# A minibinder against a Flavobacteriaceae histone deacetylase

The starting design was a 65-residue, three-helix minibinder that lay against the loops of a Flavobacteriaceae histone deacetylase.

Target: MENEINEIWYACYGSNIRKERFMCYINGGTPPGALRNFTGCSDKSEPKDSRTITIDHEMYFAMKSPTWNGGGICFLKPEKDPAANTLGRTYLINSSQFIDLVRQELKFEGEIVIDFEELVKQGSYNCMTDGRYGLLLYLGEIDGKPVVSFTSENYLRDEINPPHEAYLTTIIKGLNEIYHLDEAEIIEYFSKKEGIRDLDIKDQLKEILKFSN

Starting binder: QKPIKEMNADELMQEALDLIALSKRRGNTYAAEEFQKMYHRFKTEGMSAAQFARELDKFLDQQND

Computed backbone of the complex, before any changes:
Amino acid sequence: MENEINEIWYACYGSNIRKERFMCYINGGTPPGALRNFTGCSDKSEPKDSRTITIDHEMYFAMKSPTWNGGGICFLKPEKDPAANTLGRTYLINSSQFIDLVRQELKFEGEIVIDFEELVKQGSYNCMTDGRYGLLLYLGEIDGKPVVSFTSENYLRDEINPPHEAYLTTIIKGLNEIYHLDEAEIIEYFSKKEGIRDLDIKDQLKEILKFSN
Amino acid sequence: QKPIKEMNADELMQEALDLIALSKRRGNTYAAEEFQKMYHRFKTEGMSAAQFARELDKFLDQQND
Repeated sequence: MENEINEIWYACYGSNIRKERFMCYINGGTPPGALRNFTGCSDKSEPKDSRTITIDHEMYFAMKSPTWNGGGICFLKPEKDPAANTLGRTYLINSSQFIDLVRQELKFEGEIVIDFEELVKQGSYNCMTDGRYGLLLYLGEIDGKPVVSFTSENYLRDEINPPHEAYLTTIIKGLNEIYHLDEAEIIEYFSKKEGIRDLDIKDQLKEILKFSN
Repeated sequence: QKPIKEMNADELMQEALDLIALSKRRGNTYAAEEFQKMYHRFKTEGMSAAQFARELDKFLDQQND
């Protein structure tokens, strides 16, 4: 009778790939490097499942993150690109937990209304104009449940900025938790990304990989 | 802890000093320098407490990536 969307796969592609950091969005607390405490979700339940996903949106690094020593942070271009191979991680969570994650990410004090049926129907849903991560993207389904991520409404081409090594280390540690990539594959993956691809940071990536095991 | 938007001028100055110290302890020189600039502008350039609070909150809102 009722076809209410109660569970979703939250797909992340940046620092939240590292479960320890993601769990601070659920439990509250201060993840490594954070300058401000996370409030967490009302529902503290652990994710029911976690899986890899290849995202068909190009990833790039932009803005200057206070947490990440002024380095760029991950965004997806809002347009689909079948050639894109962005490595992500999904967490199966309640829809109320996802709304609380979005509220924390946007620092919005009012009610956030997410029409998940409209999101699935339209492929995207804008929660907040001018929000850094205010655009929700529908990425498909896993086991009949929607896969959803968030990014900037606009491609931030004028704010491209290389990531700090601490940010890359966090992502790489997260990738090591759920992927089986060797050193060459990780170097190739990051070296192609806008924000990095015009820089000669191969040796820096190798150094990060030595200490990310 | 009291929300930054509810802090008076003295509380905001102390919060900024605490953030500078925390940033330095973590080796986050970028954040430390940005907080120092905001603190200096507030003390010397006629920035209102409300504007100072908004700048601190805006900068800190970039924590959840």

The binder gripped two target loops, around Leu35 and Pro66, while its C-terminal tail reached toward target Ser15 and Tyr133. All structures and changes in binding described here were computed, not measured.

## The two termini

The first trial changed binder lysine 5, which formed a salt bridge with target Glu109, to aspartate. Predicted binding was about the same. Like charges now sat close together, so the bridge probably contributed little. The starting design remained the running best.

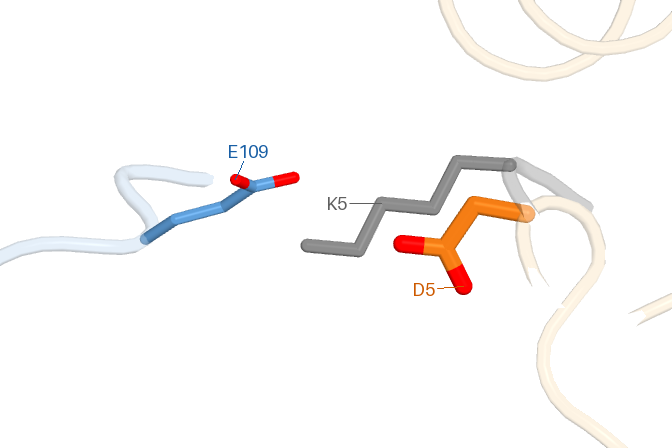
Binder lysine 5 (gray) to aspartate (orange), with target Glu109 (blue). The close-ups each come from a single predicted structure, whose polar contacts are dashed; the discussion ignores those that don't recur across predictions.

Binder aspartate 65, which packed against target Ile73 and Tyr133 and hydrogen-bonded to Ser15 through its backbone, was changed to tryptophan. The modelled interface held roughly steady. Tryptophan met target Cys12 and Tyr133, with backbone bonds to Glu105 and Tyr167, apparently an even trade.

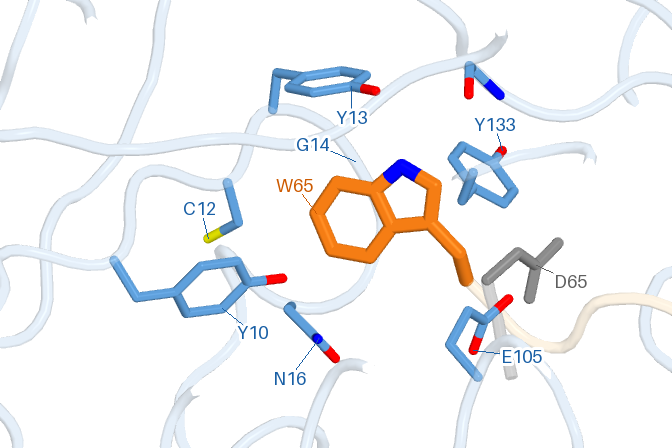
Aspartate 65 to tryptophan, with target Cys12, Glu105 and Tyr133.

Next came binder glutamine 62 to glutamate, at a position resting on target Pro66 and Arg132. It performed about equally in silico. A salt bridge to Arg132 appeared, perhaps offset by contacts lost at binder Gln63 and Asn64.

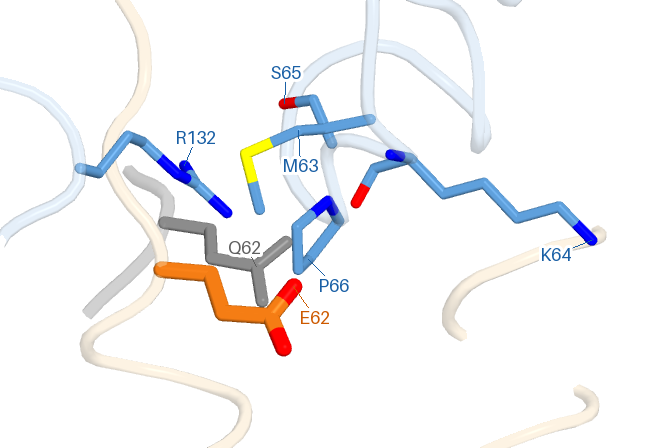
Glutamine 62 to glutamate, with target Pro66 and Arg132.

Binder glutamine 63 to asparagine was paired with asparagine 64 to glycine. The former had touched target Leu35 and Thr67, the latter Tyr25, Phe38 and Gln104. Predicted binding hardly moved. Asn63 hydrogen-bonded to target Thr67 and the glycine made little contact, but binder Asp65 gained target Asn16, possibly compensating. None of these terminal mutations was kept.

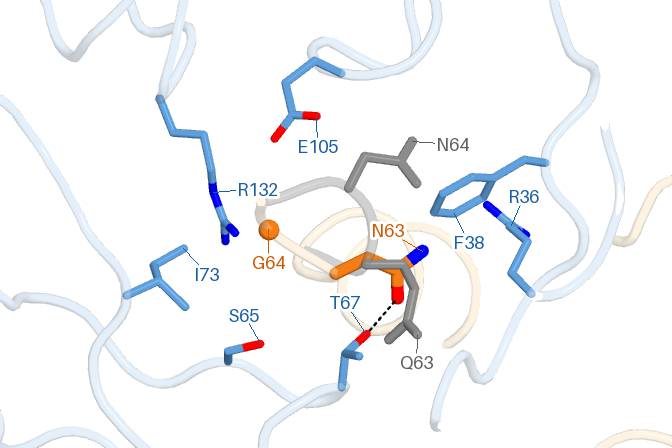
Glutamine 63 to asparagine and asparagine 64 to glycine, with target Phe38 and Thr67.

## Around the target's Pro66 loop

Binder tyrosine 30, lying across target Lys64, Pro66, Asn69 and Gly70, was mutated to glutamine. The modelled interface deteriorated sharply. No reliable pose emerged, but the loop plausibly needs a broad ring to pack against.

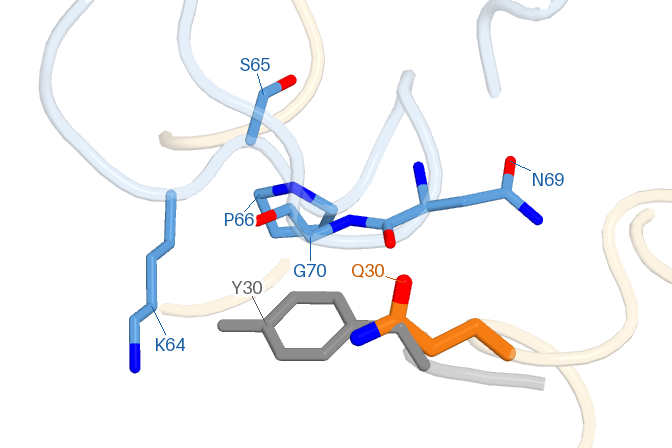
Tyrosine 30 to glutamine, with target Lys64, Pro66 and Asn69.

Binder asparagine 28 to tyrosine replaced a residue that hydrogen-bonded to the target's Pro66 backbone and touched Asn69. The variant was predicted to bind worse. It could not be placed with confidence, so loss of that bond is only a possible cause.

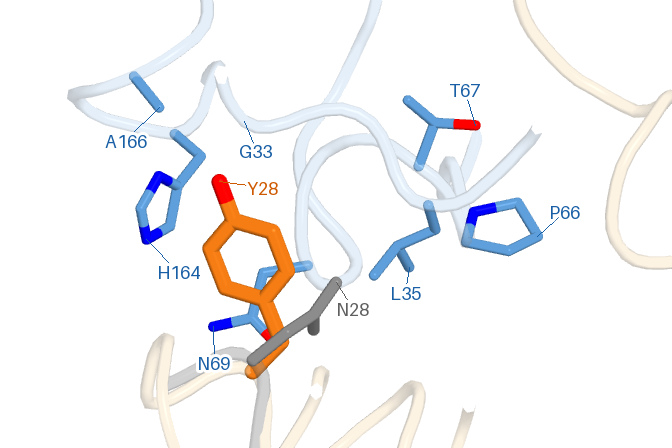
Asparagine 28 to tyrosine, with target Pro66, Thr67 and Asn69.

Another trial combined binder tyrosine 30 to glutamine with phenylalanine 59 to tyrosine; both original rings touched target Pro66. The pair underperformed badly in silico. Its pose was uncertain, and the position 30 mutation alone could account for the decline.

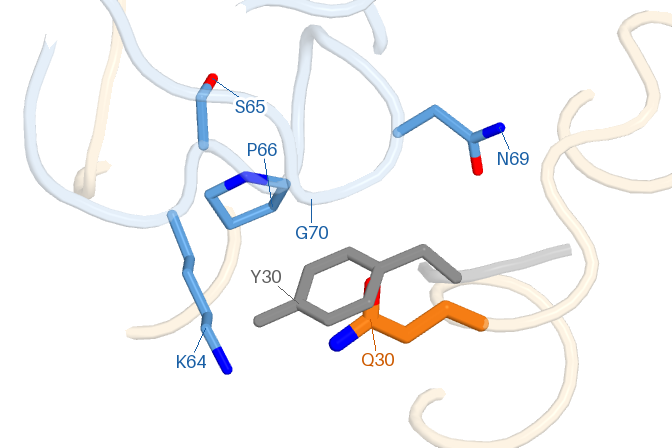
Tyrosine 30 to glutamine, with target Ser65, Pro66 and Gly70.

Binder asparagine 28, the partner of the target's Pro66 backbone, was then changed to serine. Predicted binding was weaker, with no dependable pose. Since larger and smaller replacements both suffered, asparagine's particular reach and amide probably mattered.

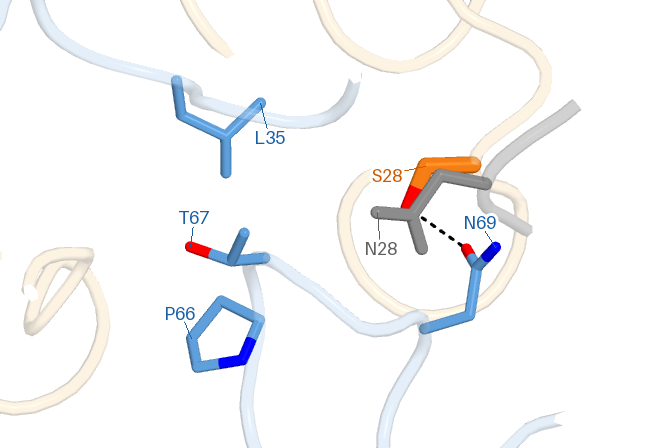
Asparagine 28 to serine, with target Pro66 and Asn69.

Binder alanine 31 to tyrosine came with glutamine 63 to methionine. The alanine had grazed target Leu35 and Pro66, while the glutamine bonded to the Leu35 backbone and touched Thr67. The modelled interaction got much weaker. Crowding or a lost hydrogen bond could be responsible, but the pose was unresolved and neither mutation was tested alone.

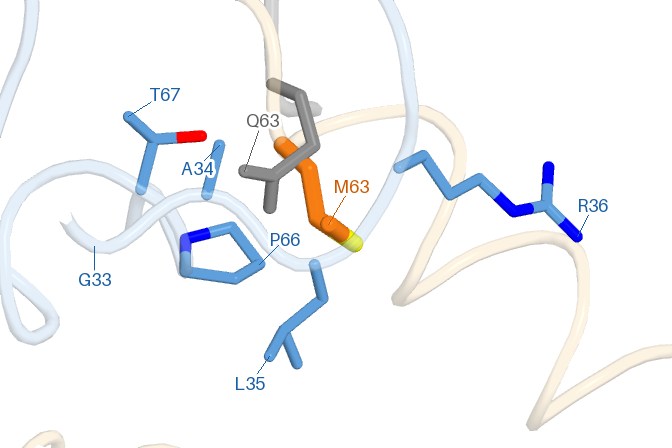
Glutamine 63 to methionine, with target Leu35 and Thr67.

Still on the starting design, binder phenylalanine 59, which rested on target Pro66, was changed to valine. This variant outperformed it in silico and became the running best. Valine still touched Pro66, but the pose shifted: binder Gln1 and Lys2 reached target Arg36, while binder Asp57 and Asp61 lost their salt bridges to it. The smaller side chain may have let the binder settle differently.

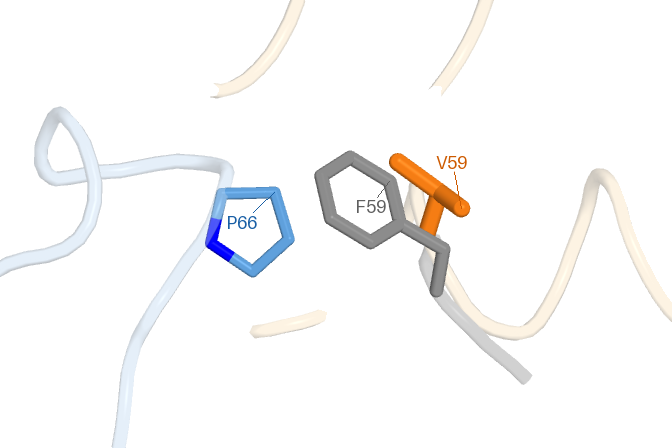
Phenylalanine 59 to valine, with target Pro66.

## The target's Gly33 loop

Binder arginine 26, hydrogen-bonded to the backbones of target Gly33 and Ala34, was mutated to valine. Against the new running best, the modelled interface deteriorated. Valine only brushed the loop, and N-terminal contacts with target Arg36 and Asn37 were lost. Those backbone carbonyls probably favor a long hydrogen-bond donor.

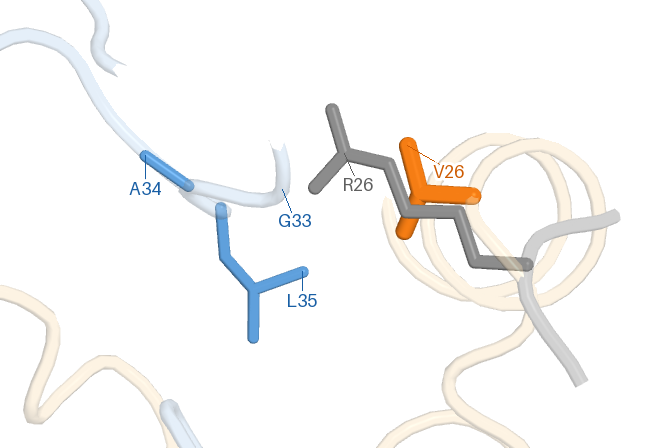
Arginine 26 to valine, with target Gly33, Ala34 and Leu35.

## The tail pocket and its surroundings

In the shifted pose, binder aspartate 65 contacted target Tyr10, Cys12, Tyr13 and Tyr167. Changing it to glutamine made predicted binding stronger, and the mutation joined Val59 in the running best. Glutamine kept the hydrogen bond to target Tyr10, added packing against Tyr133 and Phe150, and bonded to the Phe150 backbone. A longer, neutral amide likely suited this aromatic pocket, offering a donor that aspartate lacks.

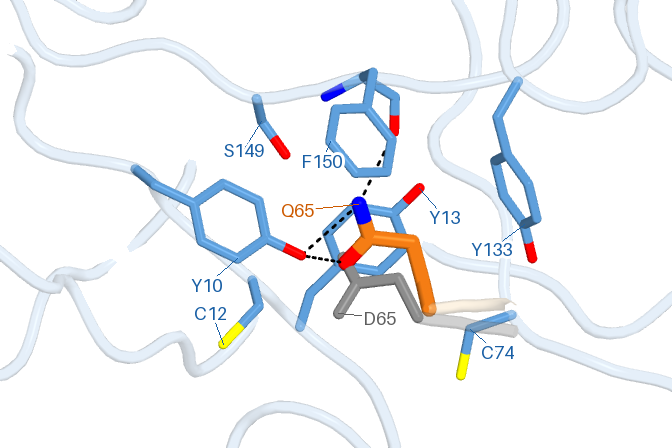
Aspartate 65 to glutamine, with target Tyr10, Tyr133 and Phe150.

Binder asparagine 28 to leucine was tried with aspartate 61 to tyrosine. The asparagine still bonded to target Pro66, and the aspartate formed salt bridges with target Lys107 and Arg132. This design was predicted to bind far worse. Leucine retained only target Asn69, while tyrosine lay against target Asn37, Phe38 and Lys107 without either bridge. Both polar losses may have contributed.

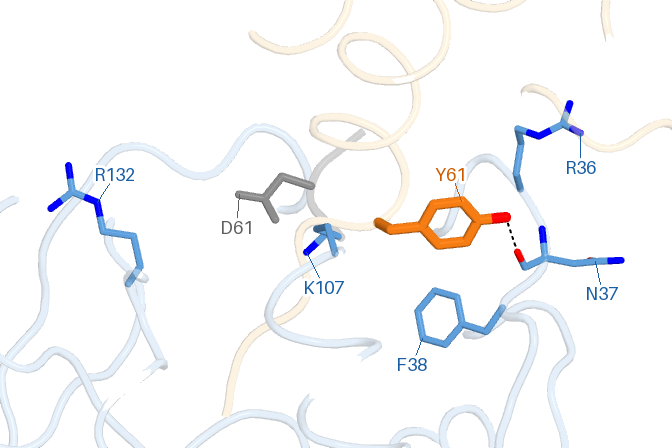
Aspartate 61 to tyrosine, with target Asn37, Lys107 and Arg132.

The next trial combined binder asparagine 28 to aspartate with asparagine 64 to phenylalanine. The first side chain had hydrogen-bonded to target Pro66, the second to Ser15 and Trp68. The modelled interaction weakened greatly. Aspartate, unable to donate to a carbonyl, lost the Pro66 bond, and phenylalanine traded side-chain bonds for packing among target Trp68, Ile73, Tyr133 and Tyr167. Either change could explain the result.

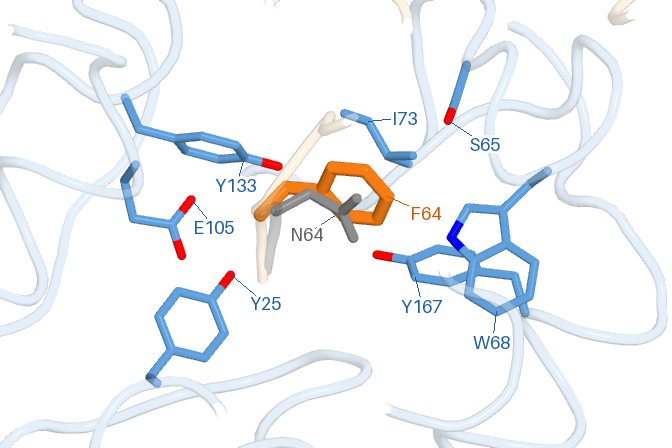
Asparagine 64 to phenylalanine, with target Trp68, Ile73 and Tyr167.

Binder alanine 31 to glycine accompanied asparagine 64 to threonine. The alanine had come to rest on target Pro66, and the asparagine bonded to Ser15 and Trp68. The modelled interface improved, and both mutations were carried forward. Threonine hydrogen-bonded to target Arg21 and Trp68 and touched Ile73. Glycine scarcely met Pro66, but binder Tyr30 gained contacts with target Ser65 and Asn69. A closer fit at either site was plausible, and the credit could not be divided.

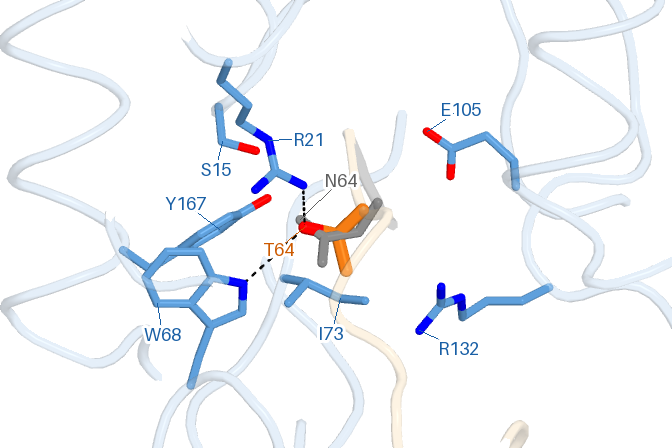
Asparagine 64 to threonine, with target Arg21, Trp68 and Ile73.

Binder glutamate 15 and aspartate 57, salt-bridged to target Arg36 and Lys107 respectively, were each changed to tyrosine. In silico, the pair greatly underperformed the running best. Tyr15 made little contact, Tyr57 merely packed against the lysine, and N-terminal contacts with target Arg36 were lost. Removing acids from this basic rim was the likely cost, though neither was isolated.

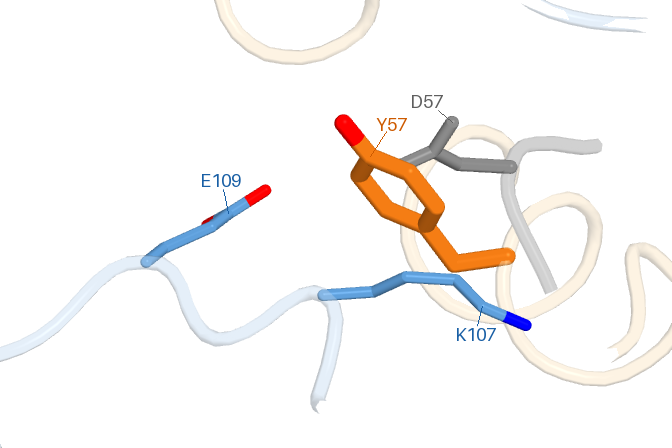
Aspartate 57 to tyrosine, with target Lys107 and Glu109.

Binder glutamine 65, hydrogen-bonded to target Tyr10 and the Phe150 backbone, was mutated to valine. Predicted binding was weaker. Valine still packed among target Tyr13, Tyr133 and Phe150 but made neither bond, suggesting that hydrophobic contact could not replace the amide.

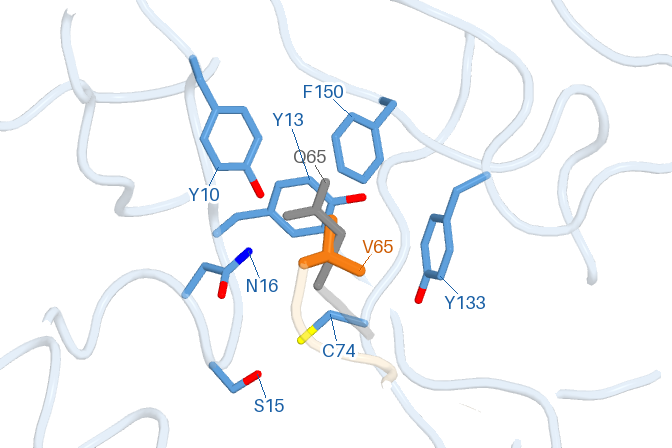
Glutamine 65 to valine, with target Tyr10, Tyr13 and Phe150.

## The whole interface

The best design carried alanine 31 to glycine, phenylalanine 59 to valine, asparagine 64 to threonine and aspartate 65 to glutamine. It had a confidently modelled interface and was predicted to bind far better than the start.

Best binder: QKPIKEMNADELMQEALDLIALSKRRGNTYGAEEFQKMYHRFKTEGMSAAQFARELDKVLDQQTQ

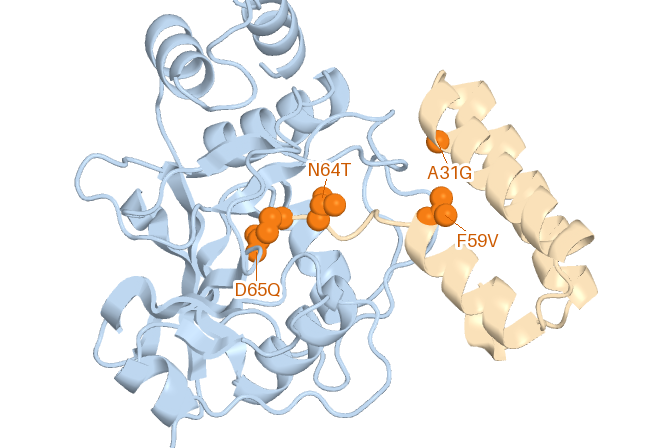
The final complex, with the target pale blue, the binder pale orange and the mutated side chains as orange spheres.

Against the target's Pro66 loop, the predictions favor a binder with asparagine at 28, an aromatic tyrosine at 30 and a compact hydrophobic residue at 59. They also favor a long donor such as arginine at 26 for the target's Gly33 loop, and glutamine at 65 to hydrogen-bond within the aromatic pocket. On evidence from paired mutations only, they prefer a small residue at 31, a small polar one at 64, and acids at 15, 57 and 61 facing target Arg36, Lys107 and Arg132. They argue against removing the ring at 30, and against exchanging these hydrogen bonds and salt bridges for hydrophobic contact alone.